# Side-chain replacements at a nanobody interface with KAT6B

## The site

A protein surface built mostly from loops poses a mixed chemical problem. Nonpolar side chains, exposed backbone groups and charges of both signs lie close together, and a binder must cover the first without stranding the others away from water. The site considered here lies on a cysteine-rich segment of the human histone acetyltransferase KAT6B, and the binder is a nanobody of 123 residues.

Target sequence: GSHMDPIPICSFCLGTKESNREKKPEELLSCADCGSSGHPSCLKFCPELTTNVKALRWQCIECKTCSACRVQGRNADNMLFCDSCDRGFHMECCDPPLSRMPKGMWICQVCRPKKK

Starting nanobody: QVQLVESGGGLVQAGGSLRLSCAASGRTSDIQRMGWFRQAPGKERESVAAIEWSDGDTHYADSVKGRFTISRDNSKNTVYLQMNSLKPEDTAVYYCAATAKSARSPFFGDIYWGQGTQVTVSS

The two are predicted to dock like this:
């Protein structure tokens, strides 16, 4: 898909990599599609999630597409976000498909351990 | 949307003062932070000051601390930058910026920019 250069300003706090809301240096995470960026602390990403996101082609919420069907579709409001990697999945695109939004933490099929 | 309109720029002698204003309109209830950036010719845009809309917490670049003051008037959706003890190095186009909650998520913001106002400090 299309790729915009990272915007070096946090979309939440207007800070840069030199200063987050706590006035401390913090590297930005940037959307692979639109370049919009945010500090992990502003995105409320824990260190593990931050590490996993950096290893991926990460999309912000506005650009997020389903990792299974590759589109946002008209069911964008029913998209789940993995607590381990932030990939999005429509409920019907989960394995197994979900009929209700999970309560609490949800880990996508990509991040779950393989079964024997 | 959020639309931002700056005013108050101009020409001033070194040591002088200017007050910039930035009025926000549109979906202003979603604003999270407002602030000022500046860009001098041939240089990258840099942060000057920012203010958290909810509690008024402020941040300043080291180069302007003690000389510039950012403030807000929530009732007018307006942010101000009082610039004192101006130096020729402060010459730049000053841009107002705001972050606002995304229409899709309260946890993701968009950045809005004004058109900029020129500040020129002569020696």
């Amino acid at each position: 898909g299309s790729h915009m250069d990272p915007i070096p300003i946090c979309s939440f706090c207007l800070g840069t990599k030199e200063s987050n809301r706590e006035k401390k240096p913090e590297e930005l995470l940037s959307c692979a599609d639109c370049g919009s960026s945010g500090h992990p602390s502003c995105l409320k990403f824990c260190p593990e999630l931050t590490t996993n996101v950096k290893a991926l082609r990460w999309q912000c919420i506005e650009c997020k597409t389903c990792s299974a069907c590759r589109v946002q579709g008209r069911n964008a409001d029913n998209m789940l976000f993995c607590d381990s990697c932030d990939r999005g999945f429509h409920m019907e695109c989960c394995d197994p498909p979900l009929s209700r939004m999970p309560k609490g933490m949800w880990i996508c099929q990509v991040c779950r351990p393989k079964k024997k | 949307q959020v639309q931002l309109v700056e005013s108050g720029g101009g020409l001033v002698q070194a040591g002088g003062s200017l007050r910039l204003s930035c009025a926000a309109s549109g979906r202003t209830s979603d604003i999270q932070r407002m602030g000022w950036f500046r860009q001098a010719p041939g240089k990258e845009r840099e942060s000057v000051a920012a203010i958290e809309w909810s509690d008024g917490d402020t941040h300043y670049a080291d180069s302007v601390k003690g000389r510039f003051t950012i403030s807000r008037d929530n009732s007018k959706n307006t942010v101000y930058l009082q610039m004192n003890s101006l130096k020729p190095e402060d010459t730049a186009v000053y841009y107002c910026a705001a972050t606002a909650k995304s229409a899709r998520s309260p946890f993701f913001g968009d950045i809005y920019w004004g058109q900029g106002t020129q500040v020129t400090v002569s020696s």

Residues are numbered sequentially along each chain, without an antibody numbering scheme. All structures and binding effects are model predictions, and experiments might show otherwise.

At the outset, the nanobody's framework and CDR3 cover the target's loop from I9 to L14, with CDR1 meeting C13. CDR3 also reaches the target's I61 and E62, while CDR2 faces its R21 and K23. Each candidate carries replacements in the nanobody and is compared with the parent sequence, meaning the best design up to that point.

## CDR3 and CDR1 along the target's S11–L14 loop

The first candidate is G109A, at a CDR3 glycine that only grazes the target's S11 and F12. According to the prediction, it makes the binder worse at holding the target. The new methyl rests against both residues, but the binder's S102 loses its hydrogen bond to the target's E62, and its F108 leaves the target's L43. The added bulk probably displaces other parts of CDR3.

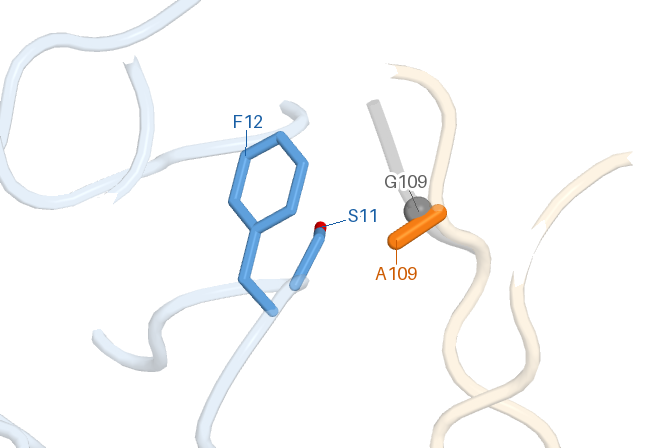
G109A beside target S11 and F12, with the old side chain gray, the new one orange and target residues blue. In every panel, a dashed line is a polar contact in that particular model; only those that persist from model to model count as bonds in the text.

R33Y+T99M alters two residues on this loop. The binder's R33 lies against the target's C13 and hydrogen-bonds to its backbone, close to the like charge of target R21. The binder's T99 contacts target S11, F12 and L14 and hydrogen-bonds to the F12 backbone. The pair leaves the predicted hold far looser than the parent's. No reliable arrangement of the complex emerges, and the loss cannot be assigned to either replacement.

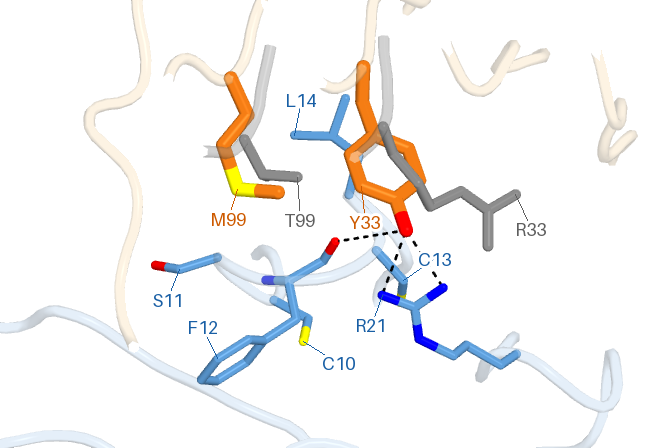
R33Y+T99M with target C10 to L14 and R21.

A97I enlarges an alanine that sits against the target's L14. With this replacement, the complex is expected to form much less readily. The model cannot place the binder with confidence. Isoleucine suits leucine chemically, so the likely difficulty is a lack of room.

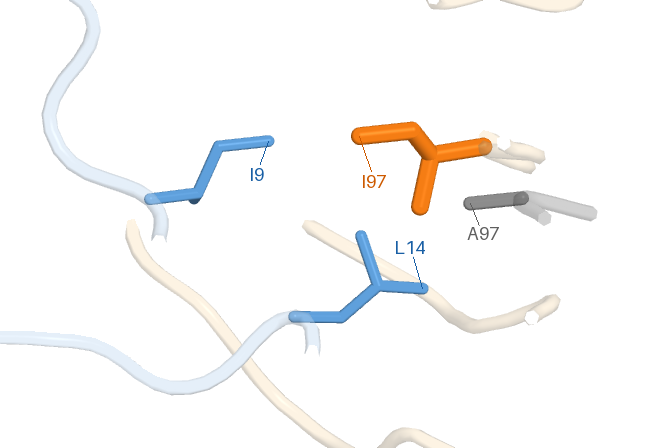
A97I near target I9 and L14.

T99D puts a carboxylate in place of the threonine that meets the target's S11, F12 and L14. Given this replacement, the binder is predicted to bind far worse. No dependable complex is obtained, plausibly because a charge is costly to bury beside phenylalanine and leucine.

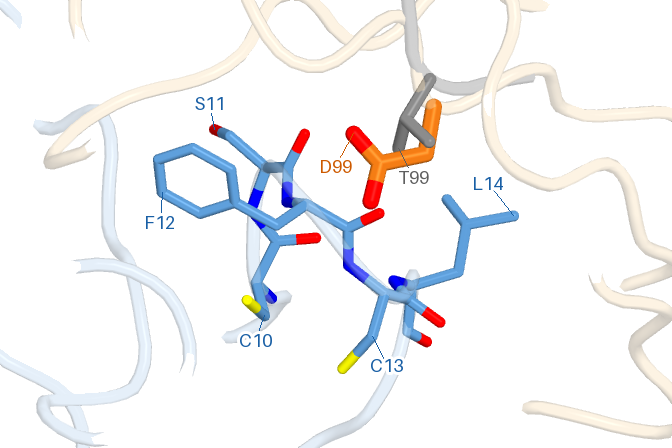
T99D, overlaid on the parent's pose, with target C10 to L14.

## CDR2 opposite the target's R21 and K23

E52D+D57E shortens the binder's E52, which forms a salt bridge with target R21, and lengthens its D57, which brushes target K23. According to the prediction, the pair makes the binder much worse at holding the target. Its placement becomes uncertain although both charges are conserved, and no contacts are available to explain why.

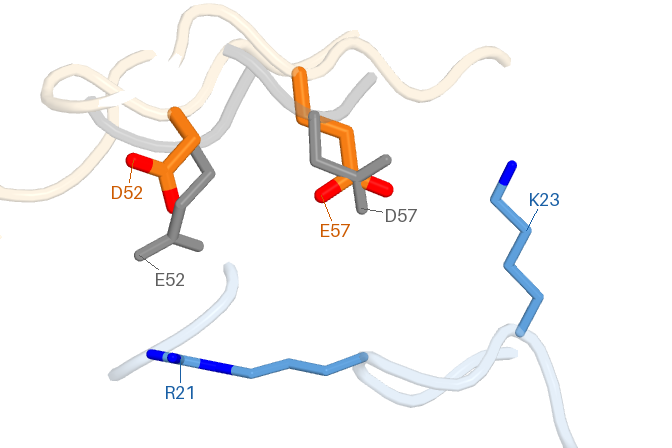
E52D+D57E opposite target R21 and K23.

E52M exchanges the same salt-bridging glutamate for an uncharged side chain of similar length. It leaves the computed hold far looser than the parent's. The binding geometry is unresolved, but methionine cannot pair with the target's R21, which suggests that the negative charge matters.

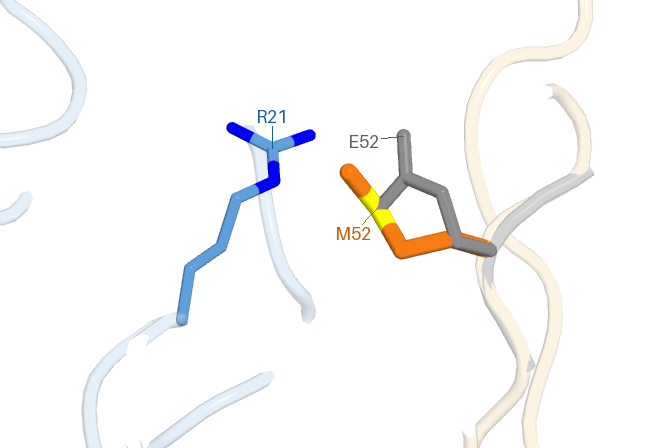
E52M, overlaid on the parent's pose, with target R21.

## Around the target's F12, L14 and I61

F107S removes a CDR3 aromatic ring that makes only glancing contact with the target's F12 and C42. The complex is predicted to form about as readily as before. Serine still skims F12, so the ring apparently contributes little in this parent, which remains unchanged.

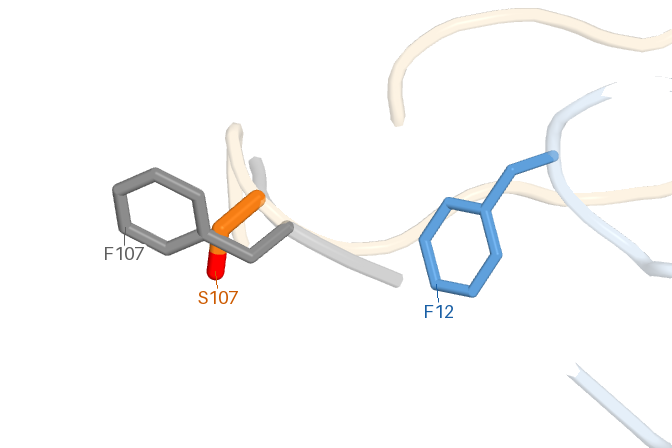
F107S beside target F12.

T99V keeps the branched shape of the threonine against the target's S11, F12 and L14, but swaps its hydroxyl for a methyl. The binder is then expected to bind far worse. No credible pose is found. Valine may be a poor neighbor for the polar backbone of F12, though this does not establish that the hydrogen bond itself is required.

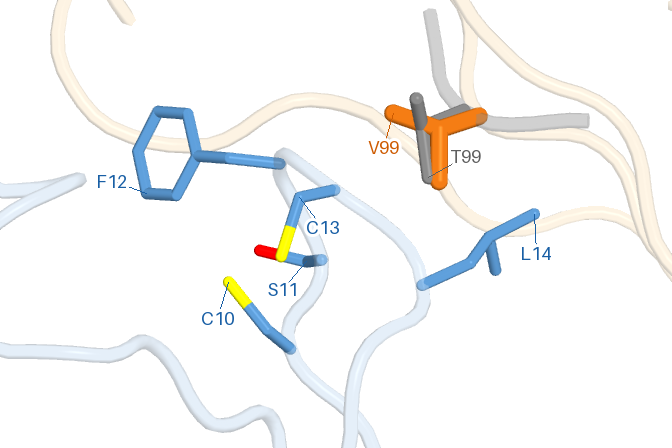
T99V with target C10 to L14.

G35N+A103D changes a CDR1 glycine that lightly touches the target's L14 and a CDR3 alanine with no persistent target contact. According to the prediction, the binder becomes much worse at holding the target. The model settles on no clear complex. Asparagine might crowd L14, but the aspartate's effect cannot be separated.

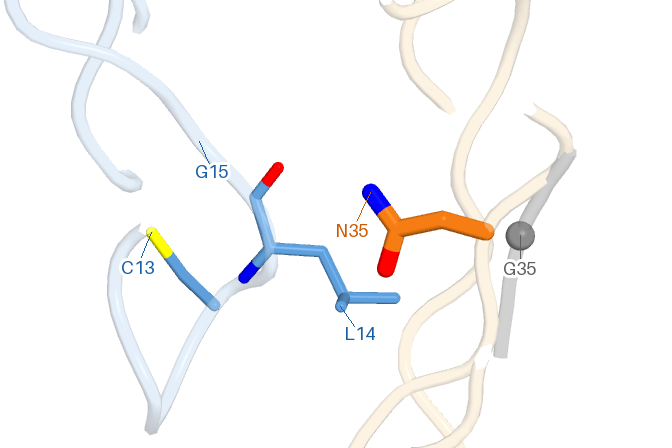
G35N, overlaid on the parent's pose, with target C13, L14 and G15.

G35N+R104Y combines the same replacement near the target's L14 with a change to the binder's R104, which hydrogen-bonds to the backbone of target I61 and lies against E62. The predicted hold is again far looser than the parent's, with no trustworthy pose. Suspicion falls on the shared G35N, although neither candidate isolates it.

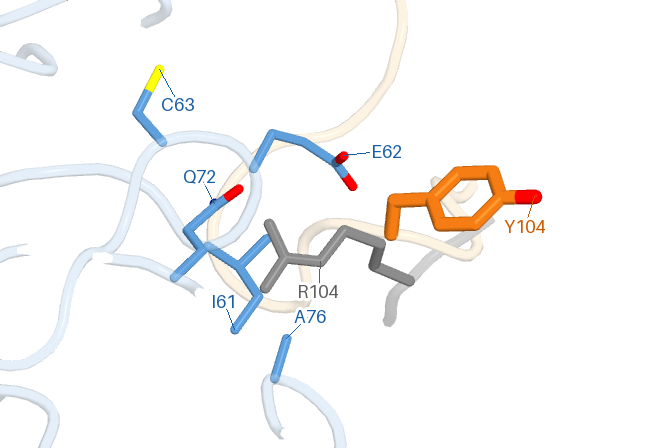
R104Y, overlaid on the parent's pose, with target I61, E62, C63, Q72 and A76.

T99G removes altogether the side chain that meets the target's S11, F12 and L14. The complex is expected to form much less readily. The binder has no well-defined placement, perhaps because glycine leaves a gap over these residues and makes the base of CDR3 more flexible.

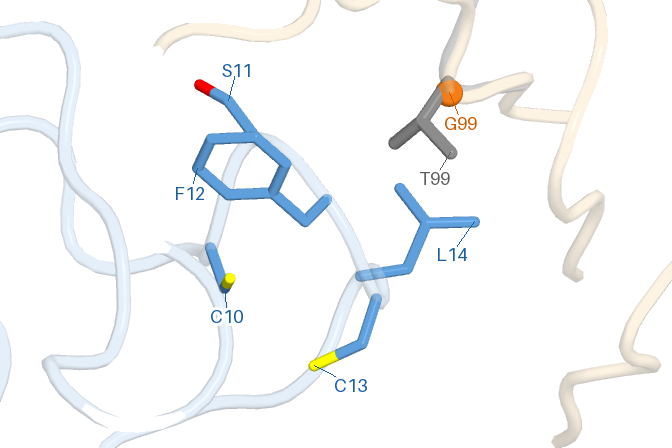
T99G, overlaid on the parent's pose, with target C10 to L14.

G109L places a large nonpolar group where glycine grazes the target's S11 and F12. The binder is predicted to bind far worse. No convincing complex results, and the greater loss than with alanine suggests that space here is limited.

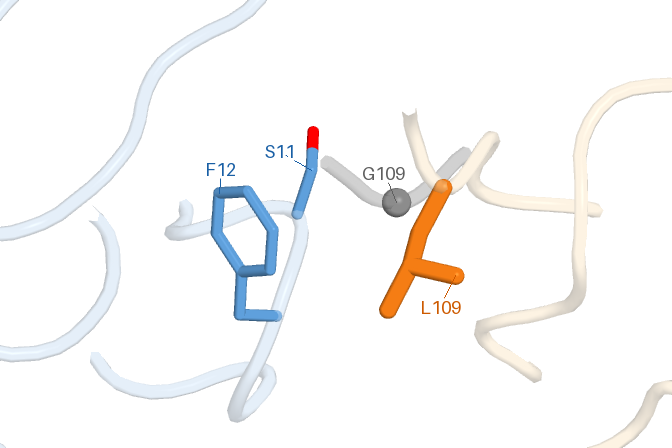
G109L beside target S11 and F12.

## CDR3 between the target's F12 and E62

S102L+R104L replaces the binder residues that hydrogen-bond to the target's E62 and to the backbone of I61, respectively. According to the prediction, the binder is about as good at holding the target as before. L102 makes no lasting contact and L104 only skims E62, while the binder's I111 gains contact with target L14. Either the lost bonds are worth little or the new packing offsets them. The parent sequence stays.

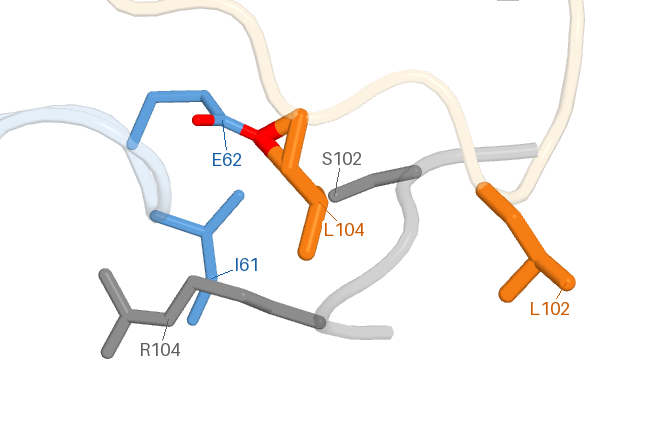
S102L+R104L near target I61 and E62, with the old binder overlaid on the new pose.

F108G deletes a ring that rests against the target's F12, L43, C60 and I61. It leaves the predicted hold tighter than the parent's, and this candidate becomes the parent sequence. Glycine keeps only a faint contact with F12, so the contacts do not explain the gain. One possibility is that a smaller, more flexible residue lets CDR3 settle more comfortably.

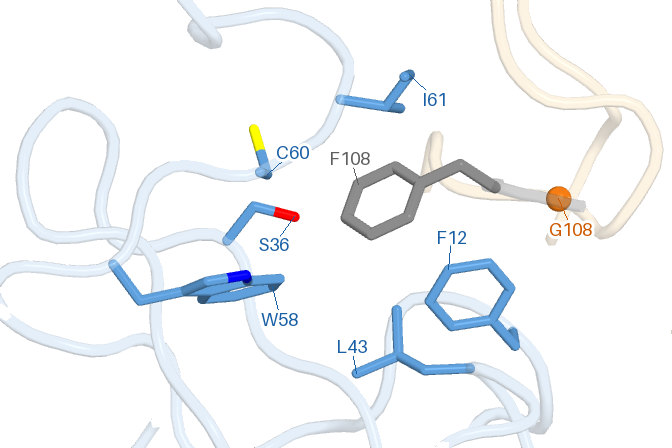
F108G with target F12, S36, L43, W58, C60 and I61.

S102T adds a methyl to the serine that hydrogen-bonds to the target's E62. The complex is expected to form more readily, and the replacement joins F108G in the parent sequence. Threonine keeps the bond, and the binder's H59 gains contact with target S19. Branching may steady the hydroxyl, although the distant contact could also contribute.

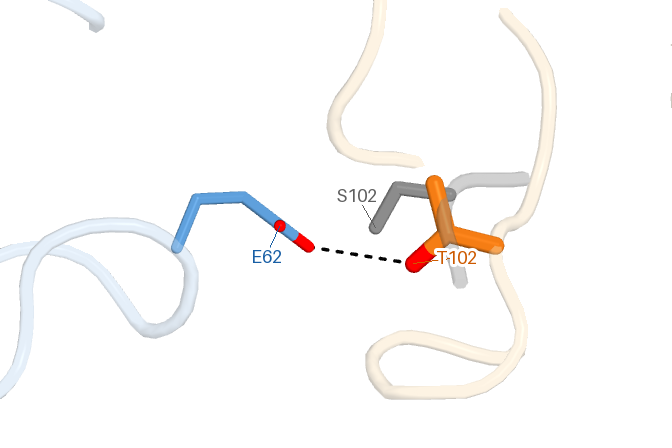
S102T beside target E62.

## The central loop and its polar flanks

T99A+D110R shrinks the threonine that contacts the target's S11, F12 and L14 and reverses the charge of a binder aspartate that brushes S11. Given this pair, the binder is predicted to bind better, and both replacements enter the parent sequence. A99 rests on F12 and L14 without the hydrogen bond, R110 still only brushes S11, and the binder's H59 loses its packing against target S19. A methyl may fill space that glycine leaves empty while avoiding the bulk of valine or methionine and the charge of aspartate. However, those were tried in an earlier parent, and the credit here cannot be divided between the two replacements.

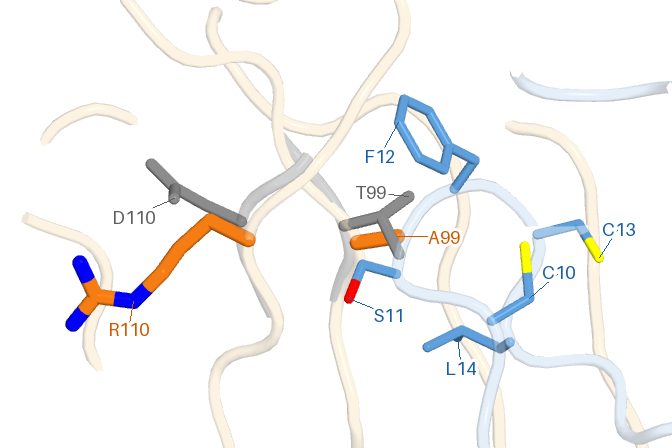
T99A+D110R with target C10 to L14.

E52D, now alone, shortens the acid paired with the target's R21. According to the prediction, it makes the binder no better or worse at holding the target, and it is not retained. Aspartate preserves the salt bridge, and the binder's D57 gains one with target K23. Set beside E52M, this suggests that charge matters more than length. The earlier loss with E52D+D57E may reflect D57E or the different parent.

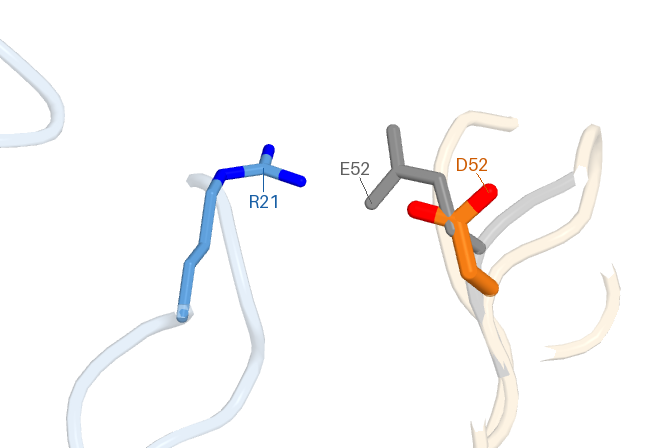
E52D opposite target R21.

R33T replaces the arginine that touches the target's C13, bonds to its backbone and sits near the like-charged R21. It leaves the computed hold about as it was, so the parent stands. Threonine bonds to the target's F12 backbone instead and contacts C13 and L14. The binder's E52 and H59 gain packing against R21 and its D57 pairs with K23, but H59 loses a hydrogen bond to target S19. These changes appear to cancel.

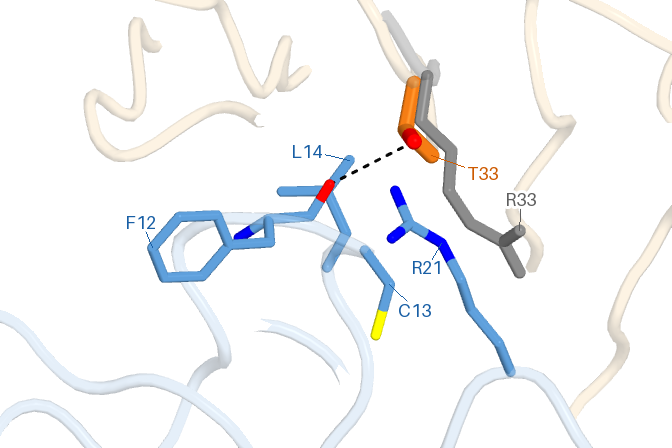
R33T with target F12, C13, L14 and R21.

R104K+G109V changes two CDR3 residues. In this parent, R104 lies against the target's I61 and bonds to its backbone, while G109 forms a backbone-to-backbone hydrogen bond with target S11. The complex is predicted to form less readily, and the pair is not kept. Lysine shifts onto the target's E62, bonding to its backbone and to Q72. Valine contacts S11 and F12 but loses the backbone bond, which fits the earlier losses at 109, although lysine may share the cost.

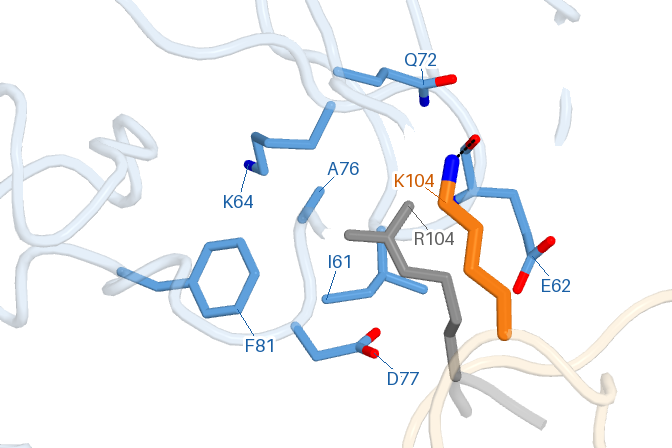
R104K with target I61, E62, K64, Q72, A76, D77 and F81.

## What the target asks of a binder

The best design carries T99A+S102T+F108G+D110R. It is predicted to bind far better than the starting nanobody, and its interface is modelled with confidence.

Final sequence: QVQLVESGGGLVQAGGSLRLSCAASGRTSDIQRMGWFRQAPGKERESVAAIEWSDGDTHYADSVKGRFTISRDNSKNTVYLQMNSLKPEDTAVYYCAAAAKTARSPFGGRIYWGQGTQVTVSS

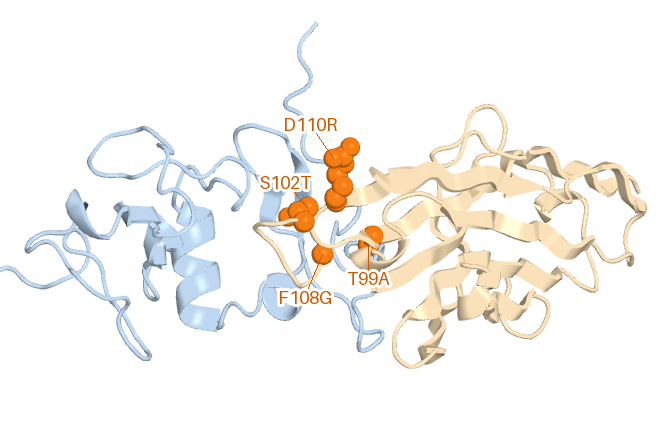
The final complex, with the target pale blue, the binder pale orange and the side chains that differ from the start as orange spheres.

The predictions favor close, compact coverage of the target's I9, F12 and L14. The binder's F37, F107, I111 and W113 supply the larger nonpolar surfaces, while alanines at 97 and 99 suit the spots against L14. Glycine is favored at 109, where the backbone bonds to target S11, and is preferred to phenylalanine at 108.

Around this core, the predictions favor an acid of either length at binder position 52 for the target's R21, and threonine at 102 for its E62. Position 33 accepts arginine or threonine, each bonding to the target's backbone. The binder's R104 and H59 add hydrogen bonds at target I61 and S19, though R104 appears replaceable, and the separate value of R110 is unknown.

The replacements to avoid, on these predictions, are added bulk at 97 or 109, loss of the charge at 52, glycine, valine or aspartate at 99, and possibly asparagine at 35. At this site, additional contact does not reliably mean stronger predicted binding.